User: A glutamate on a loop between helices stands out in this site, ringed by hydrogen bonds from an antibody Fv. The target is a DUF3791 domain-containing protein from Clostridium.

Target sequence: MTNKYSYKGQDITLDIIMKVEKIISIICEKTGETFEEVLKKFYKSNTYKALQNTESVLWAESSQYIVDELFREWESK

Starting Fv: VH: EVHLLESGGNLVQPGGSLRLSCAASGFTLSKYIMSWVRQAPGKGLEWVSGVSASGGNTDYADAVKGRFTITRDNSKNTLYLQMNSLRAEDTAIYYCAKSGRGSQWGYPASWGQGTLVTVSS VL: DIQMTQSPSSLSASVGDRVTITCQASQDVSNFLAWYQQKPGKAPELRIYDASNLHTGVPSRFSGSGSGTDFTFTISSLQPEDIATYYCQQKRRLRSTFGPGTKVDIK

How do they meet?

Advisor: All structures and binding outcomes here are computed, not measured. H: and L: mark the antibody's heavy and light chains, each numbered sequentially; unprefixed residues are the target's. That glutamate, Glu33, bonds to H:Ser52, H:Ala53, H:Ser54 and H:Asn57 in CDR-H2. The light chain covers Glu29 and Lys30, while CDR-H3 reaches Thr31, Asp68, Phe71 and Glu75.

User: True or false: H:Arg101Ala is predicted to bind better than the starting design.

Advisor: False, the two are predicted to tie. The CDR-H3 arginine rests against Glu75, which alanine only grazes, and H:Ser103 loses its hydrogen bond to Asp68. The arginine forms no salt bridge, which may explain why it is dispensable. The start remains the baseline.

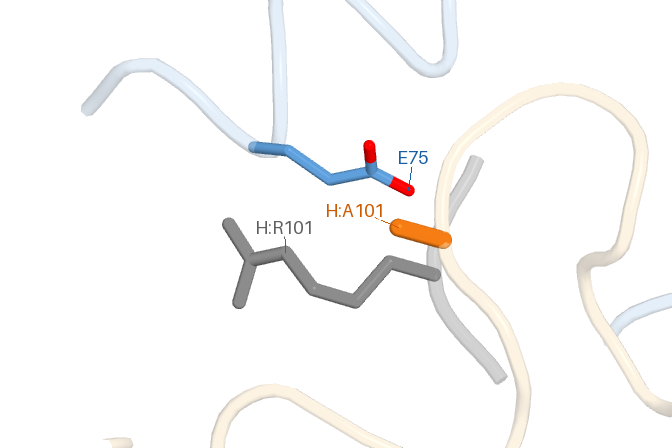
H:Arg101Ala beside Glu75, with the old side chain gray, the new one orange and target residues blue. In every panel, a dashed line is a polar contact in that particular model; only those that persist from model to model count as bonds in the text.

User: Should I expect L:Asn53Arg to leave binding intact, or alter it?

Advisor: Expect it to alter binding for the better. This CDR-L2 asparagine has no steady contact, whereas arginine reaches Asp68 and forms a salt bridge. That charge pairing probably outweighs the loss of the H:Ser103 hydrogen bond to the same aspartate. This design becomes the baseline.

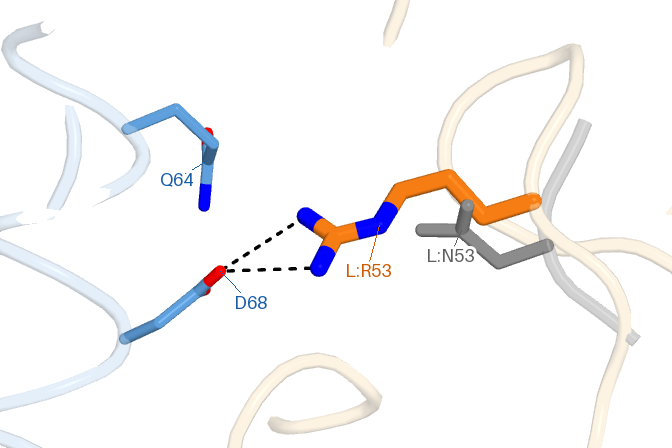
L:Asn53Arg with Gln64 and Asp68.

User: With H:Ser52Arg, would the binder hold the target more firmly?

Advisor: No, far less firmly, by prediction. Serine hydrogen-bonds to Glu33, and with arginine no reliable binding arrangement emerges. Although its charge suits a glutamate, arginine is probably too bulky for this part of CDR-H2. The baseline stands.

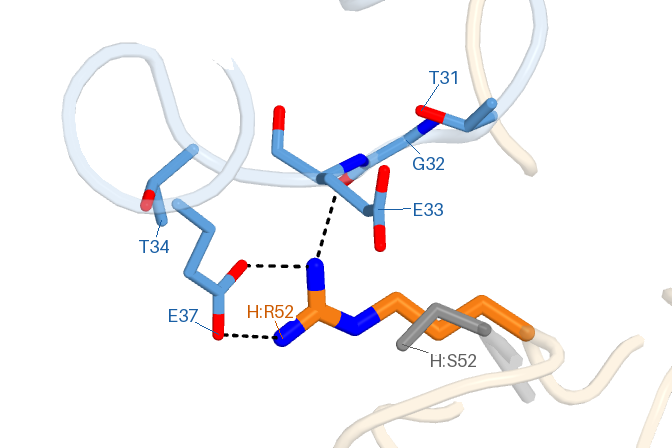
H:Ser52Arg with Thr31, Gly32, Glu33, Thr34 and Glu37.

User: Do H:Arg101Lys, L:Arg92Pro and L:Arg93Tyr together make a better binder?

Advisor: No, a much worse one in the prediction, so they are dropped. In the baseline, H:Arg101 brushes Glu75 and L:Arg92 brushes Glu29, while L:Arg93 bonds to Glu29 through its backbone and lies against Gly32. The variant has no trustworthy placement. Proline might distort that CDR-L3 backbone, but no change can be blamed individually.

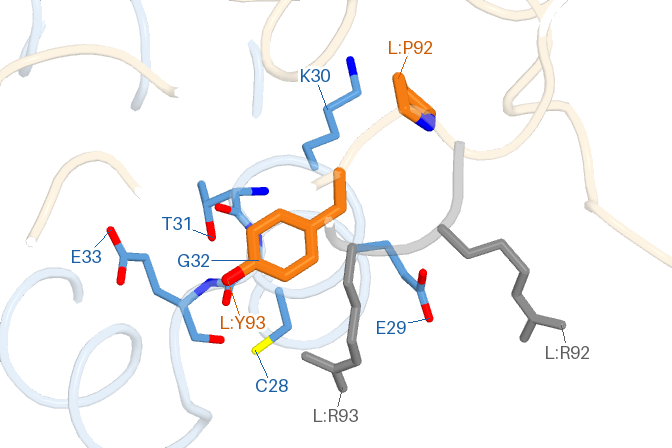
L:Arg93Tyr and L:Arg92Pro, laid onto the earlier design's pose, with Cys28 through Glu33.

User: Should H:Trp105Tyr be considered a downgrade from the baseline?

Advisor: No, it is a predicted upgrade and the new baseline. The CDR-H3 tryptophan lies against Lys30, Thr31 and Phe71, and tyrosine keeps the latter two. The smaller ring may fit more comfortably, though the contacts alone don't explain the gain.

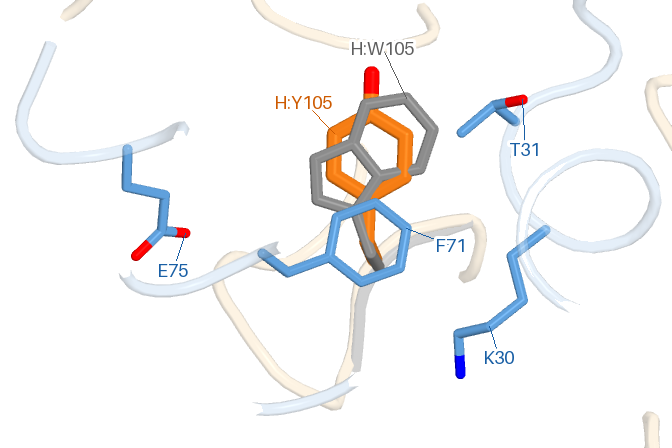
H:Trp105Tyr with Lys30, Thr31, Phe71 and Glu75.

User: Can H:Arg101Ala, H:Ser103Thr and L:Arg93Lys together be regarded as beneficial?

Advisor: Yes, they are predicted to help, and all join the baseline. H:Ala101 still meets Glu75, and L:Lys93 preserves the arginine's backbone bonds to Glu29 and its packing there and on Gly32. H:Thr103 gives up serine's backbone bond to Lys30 and settles against Asp68 and Arg72. H:Tyr105 now makes a backbone bond to Lys30, while L:Arg53 comes near the like-charged Arg72. Threonine's extra methyl could improve packing, but the credit belongs to the set.

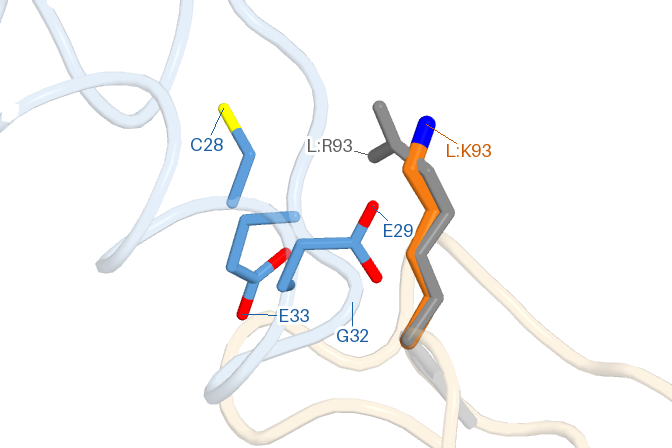
L:Arg93Lys with Cys28, Glu29, Gly32 and Glu33.

User: True or false: L:Asn31Asp is predicted to outperform the baseline.

Advisor: False, the predictions are about level. The CDR-L1 asparagine only skims Gln64, and aspartate has no lasting contact, though H:Ser52 gains some packing on Glu33. This position seems too peripheral for the charge to matter. The baseline is unchanged.

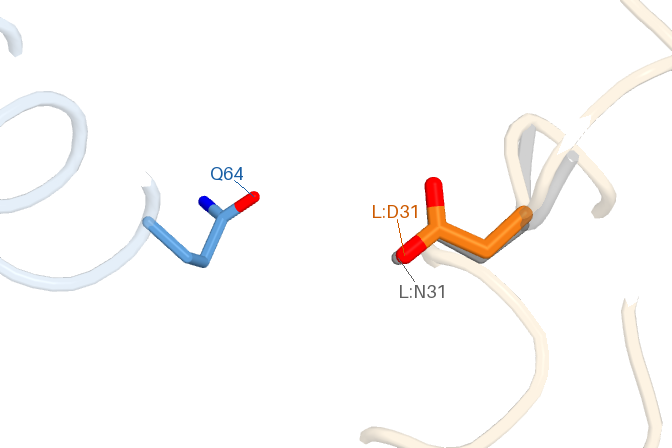
L:Asn31Asp beside Gln64.

User: Should I expect H:Ser52His to preserve binding, or shift it?

Advisor: Expect a large shift for the worse. Histidine leans on Gly32 instead of bonding to Glu33, and the backbone bonds from H:Ala53 and H:Ser54 to Glu33 disappear too. H:Tyr32 loses its packing on Glu75, while H:Thr103 gains a backbone bond to Lys30. As with arginine, bulk seems to disrupt the glutamate's cradle. Serine stays.

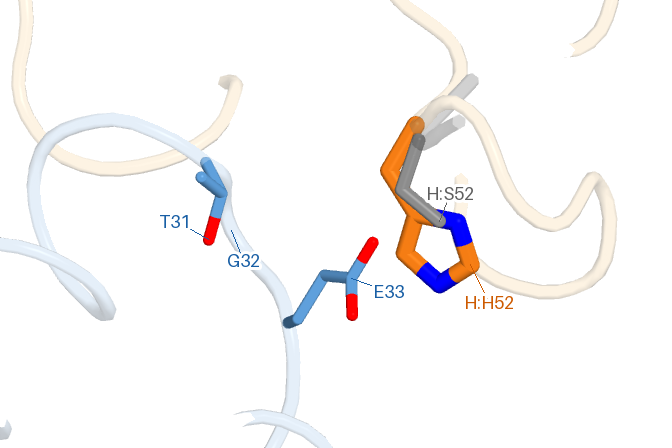
H:Ser52His with Thr31, Gly32 and Glu33.

User: Would H:Tyr105Asn give a firmer hold?

Advisor: No, the predicted hold is weaker. Asparagine still touches Phe71 but loses Thr31 and the backbone bond to Lys30. In CDR-H1, H:Lys31 loses its bonds to the Glu75 and Lys77 backbones, and H:Tyr32 its packing on Glu75. New bonds from H:Thr103 to Lys30 and L:Lys91 to Glu29 apparently cannot replace a ring spanning Thr31 and Phe71. Tyrosine stays.

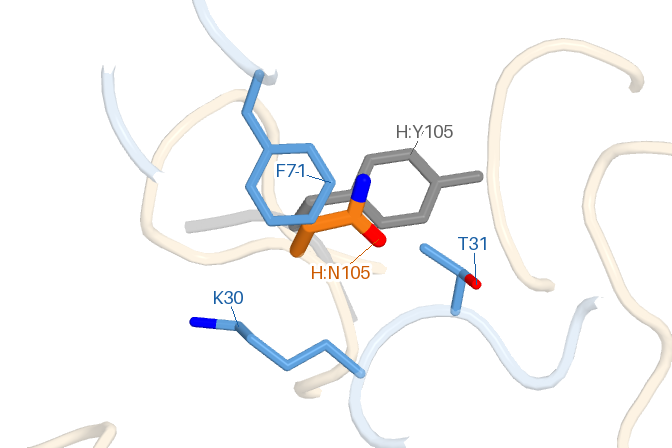
H:Tyr105Asn with Lys30, Thr31 and Phe71.

User: Does combining H:Tyr32Asn, H:Ala101Tyr and L:Lys91Glu improve the binder?

Advisor: No, it is predicted to be far worse and is set aside. In the baseline, H:Tyr32 hydrogen-bonds to Glu75, both it and H:Ala101 pack there, and L:Lys91 bonds to the Lys30 backbone. The variant yields no dependable complex. Glutamate cannot donate that bond as lysine does, and the surroundings of Glu75 are reshaped too, so either could contribute.

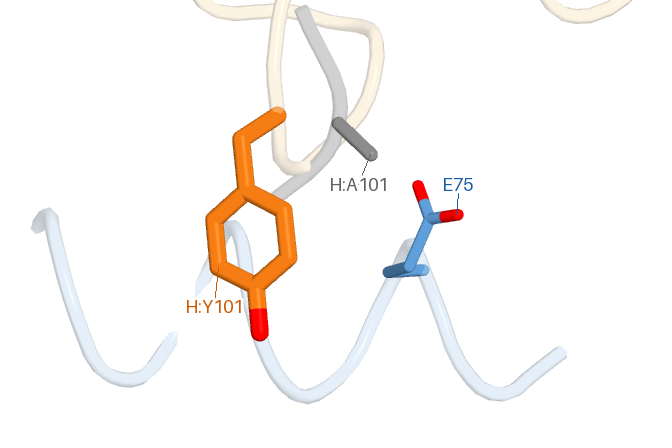
H:Ala101Tyr, laid onto the earlier design's pose, beside Glu75.

User: Would H:Tyr105Gly count as a downgrade?

Advisor: Yes, a predicted downgrade, so the baseline holds. Glycine gives up the packing on Thr31 and Phe71 and keeps only a faint touch on Lys30. H:Lys31 loses its bond to Glu75, and both H:Thr103 and L:Arg53 move away from Arg72. Together with the asparagine result, this suggests the site needs a ring's surface.

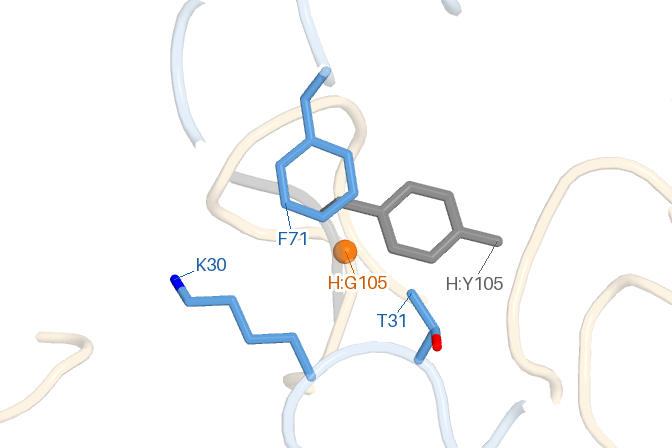
H:Tyr105Gly with Lys30, Thr31 and Phe71.

User: Can H:Gly102Asn, H:Tyr105Trp and L:Phe32Thr be regarded as helpful for engaging the target?

Advisor: No, together they are predicted to be highly detrimental and are not kept. H:Asn102 meets Arg72, where glycine skimmed Phe71 and Glu75. H:Trp105 retains Thr31 and Phe71 but lacks the backbone bond to Lys30. L:Thr32, in CDR-L1, loses phenylalanine's packing on Glu29 and Lys30. H:Thr103 and L:Arg53 also leave Arg72, and L:Lys93 loses one backbone bond to Glu29. Tryptophan already trailed tyrosine, and uncovering Glu29 and Lys30 may add to the cost.

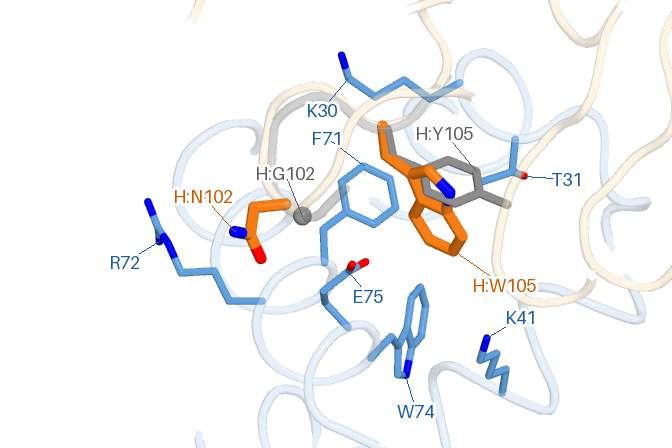
H:Tyr105Trp and H:Gly102Asn with Lys30, Thr31, Lys41, Phe71, Arg72, Trp74 and Glu75.

User: True or false: H:Ser52Asp, H:Gly106Ala and L:Leu94Lys together are predicted to beat the baseline.

Advisor: False, they are predicted to fall far short, with no credible docking, and the baseline stands. The original residues bond to Glu33, graze Lys30 and rest on Gly32, respectively. Aspartate would put negative charge beside Glu33, a plausible cause, though the accompanying changes prevent a firm attribution.

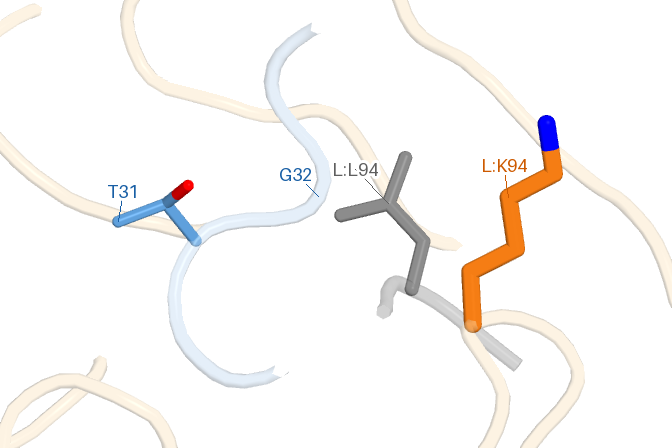
L:Leu94Lys, laid onto the earlier design's pose, with Thr31 and Gly32.

User: Should I expect H:Tyr107Trp to affect binding?

Advisor: Expect binding to stay much the same. This CDR-H3 tyrosine hardly reaches Lys30, and tryptophan makes no consistent contact, though H:Thr103 picks up a backbone bond to Lys30. The larger ring seems to find nothing to grip, and the baseline keeps tyrosine.

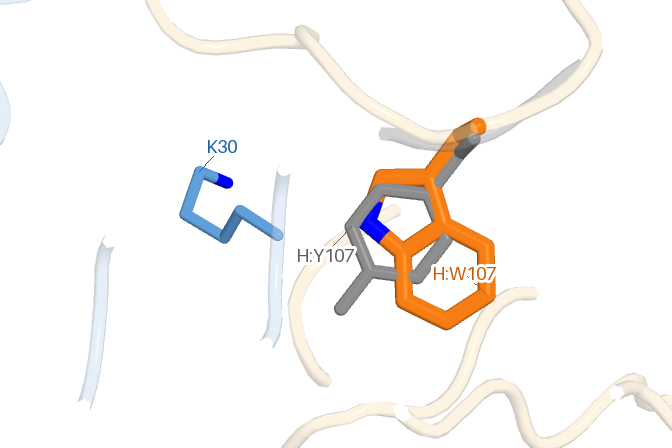
H:Tyr107Trp beside Lys30.

User: With H:Ala101Val, H:Gly102Ala and H:Gly106Pro, would the binder hold on more tightly?

Advisor: No, less tightly in the prediction, so none is kept. H:Val101 still meets Glu75, H:Ala102 trades light contact with Phe71 and Glu75 for Arg72, and H:Pro106 presses on Lys30, which glycine only grazed. Yet H:Tyr105 and L:Lys91 lose their bonds to Lys30, and L:Lys93 loses one to Glu29. Replacing both glycines may restrict the shape of CDR-H3, at the expense of hydrogen bonding.

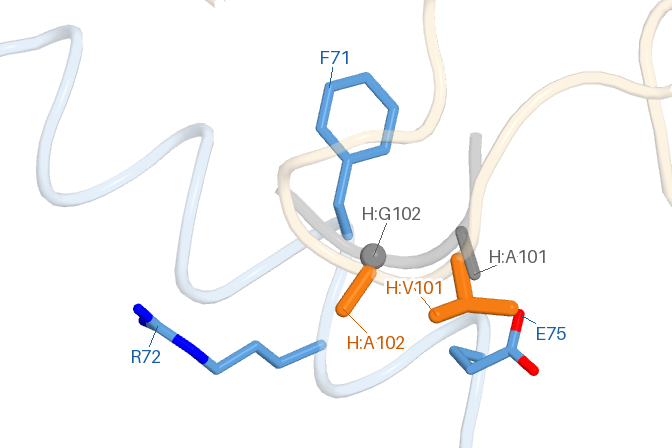
H:Gly102Ala and H:Ala101Val with Phe71, Arg72 and Glu75.

User: Do H:Asn57Asp, L:Phe32Met and L:Asp50Asn make a better binder?

Advisor: No, a far poorer one by prediction, with no convincing bound arrangement, so the baseline remains. There, H:Asn57 bonds to Glu33, L:Phe32 covers Glu29 and Lys30, and L:Asp50 in CDR-L2 forms a salt bridge with Lys30. The changes swap a hydrogen-bond donor for a repelling charge, remove a ring and neutralize the bridge. Any of these could matter.

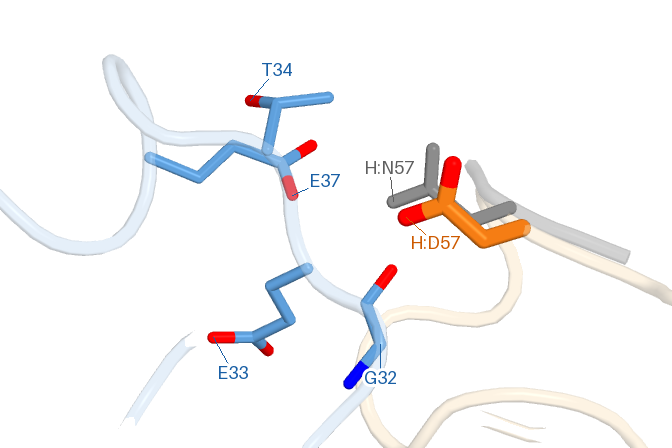
H:Asn57Asp with Gly32, Glu33, Thr34 and Glu37.

User: Which design is best overall?

Advisor: The one carrying L:Asn53Arg, H:Trp105Tyr, H:Arg101Ala, H:Ser103Thr and L:Arg93Lys. Its interface is confidently modelled, and it is predicted to bind far better than the start.

Final Fv: VH: EVHLLESGGNLVQPGGSLRLSCAASGFTLSKYIMSWVRQAPGKGLEWVSGVSASGGNTDYADAVKGRFTITRDNSKNTLYLQMNSLRAEDTAIYYCAKSGAGTQYGYPASWGQGTLVTVSS VL: DIQMTQSPSSLSASVGDRVTITCQASQDVSNFLAWYQQKPGKAPELRIYDASRLHTGVPSRFSGSGSGTDFTFTISSLQPEDIATYYCQQKRKLRSTFGPGTKVDIK

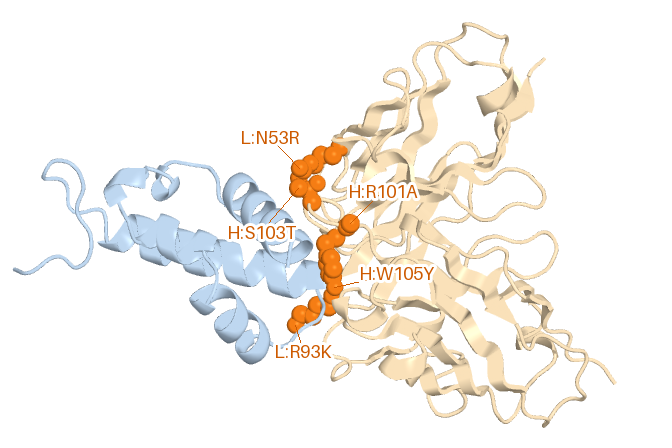
The whole final complex, target pale blue and binder pale orange, with side chains that differ from the start as orange spheres.

User: What does this target want from a binder?

Advisor: The predictions favor compact, neutral hydrogen-bond donors around Glu33, especially H:Ser52, supported by H:Ser54 and H:Asn57. They favor an aromatic ring across Thr31 and Phe71, with H:Tyr105 the best tried, and a long positive side chain, L:Arg53, reaching Asp68.

The best design also holds Glu29 and Lys30 with the ring of L:Phe32, the charge of L:Asp50, the donor L:Lys91 and the backbone of L:Lys93, and holds Glu75 with H:Lys31 and H:Tyr32. Support for these is less direct, as they were changed only in groups or not at all. H:Ala101 suffices beside Glu75, and L:Asn31 and H:Tyr107 appear tolerant.

The predictions argue against bulk at H:Ser52 and against small replacements for H:Tyr105. More tentatively, they suggest avoiding acidic side chains near Glu33, proline in CDR-L3 and the loss of the CDR-H3 glycines.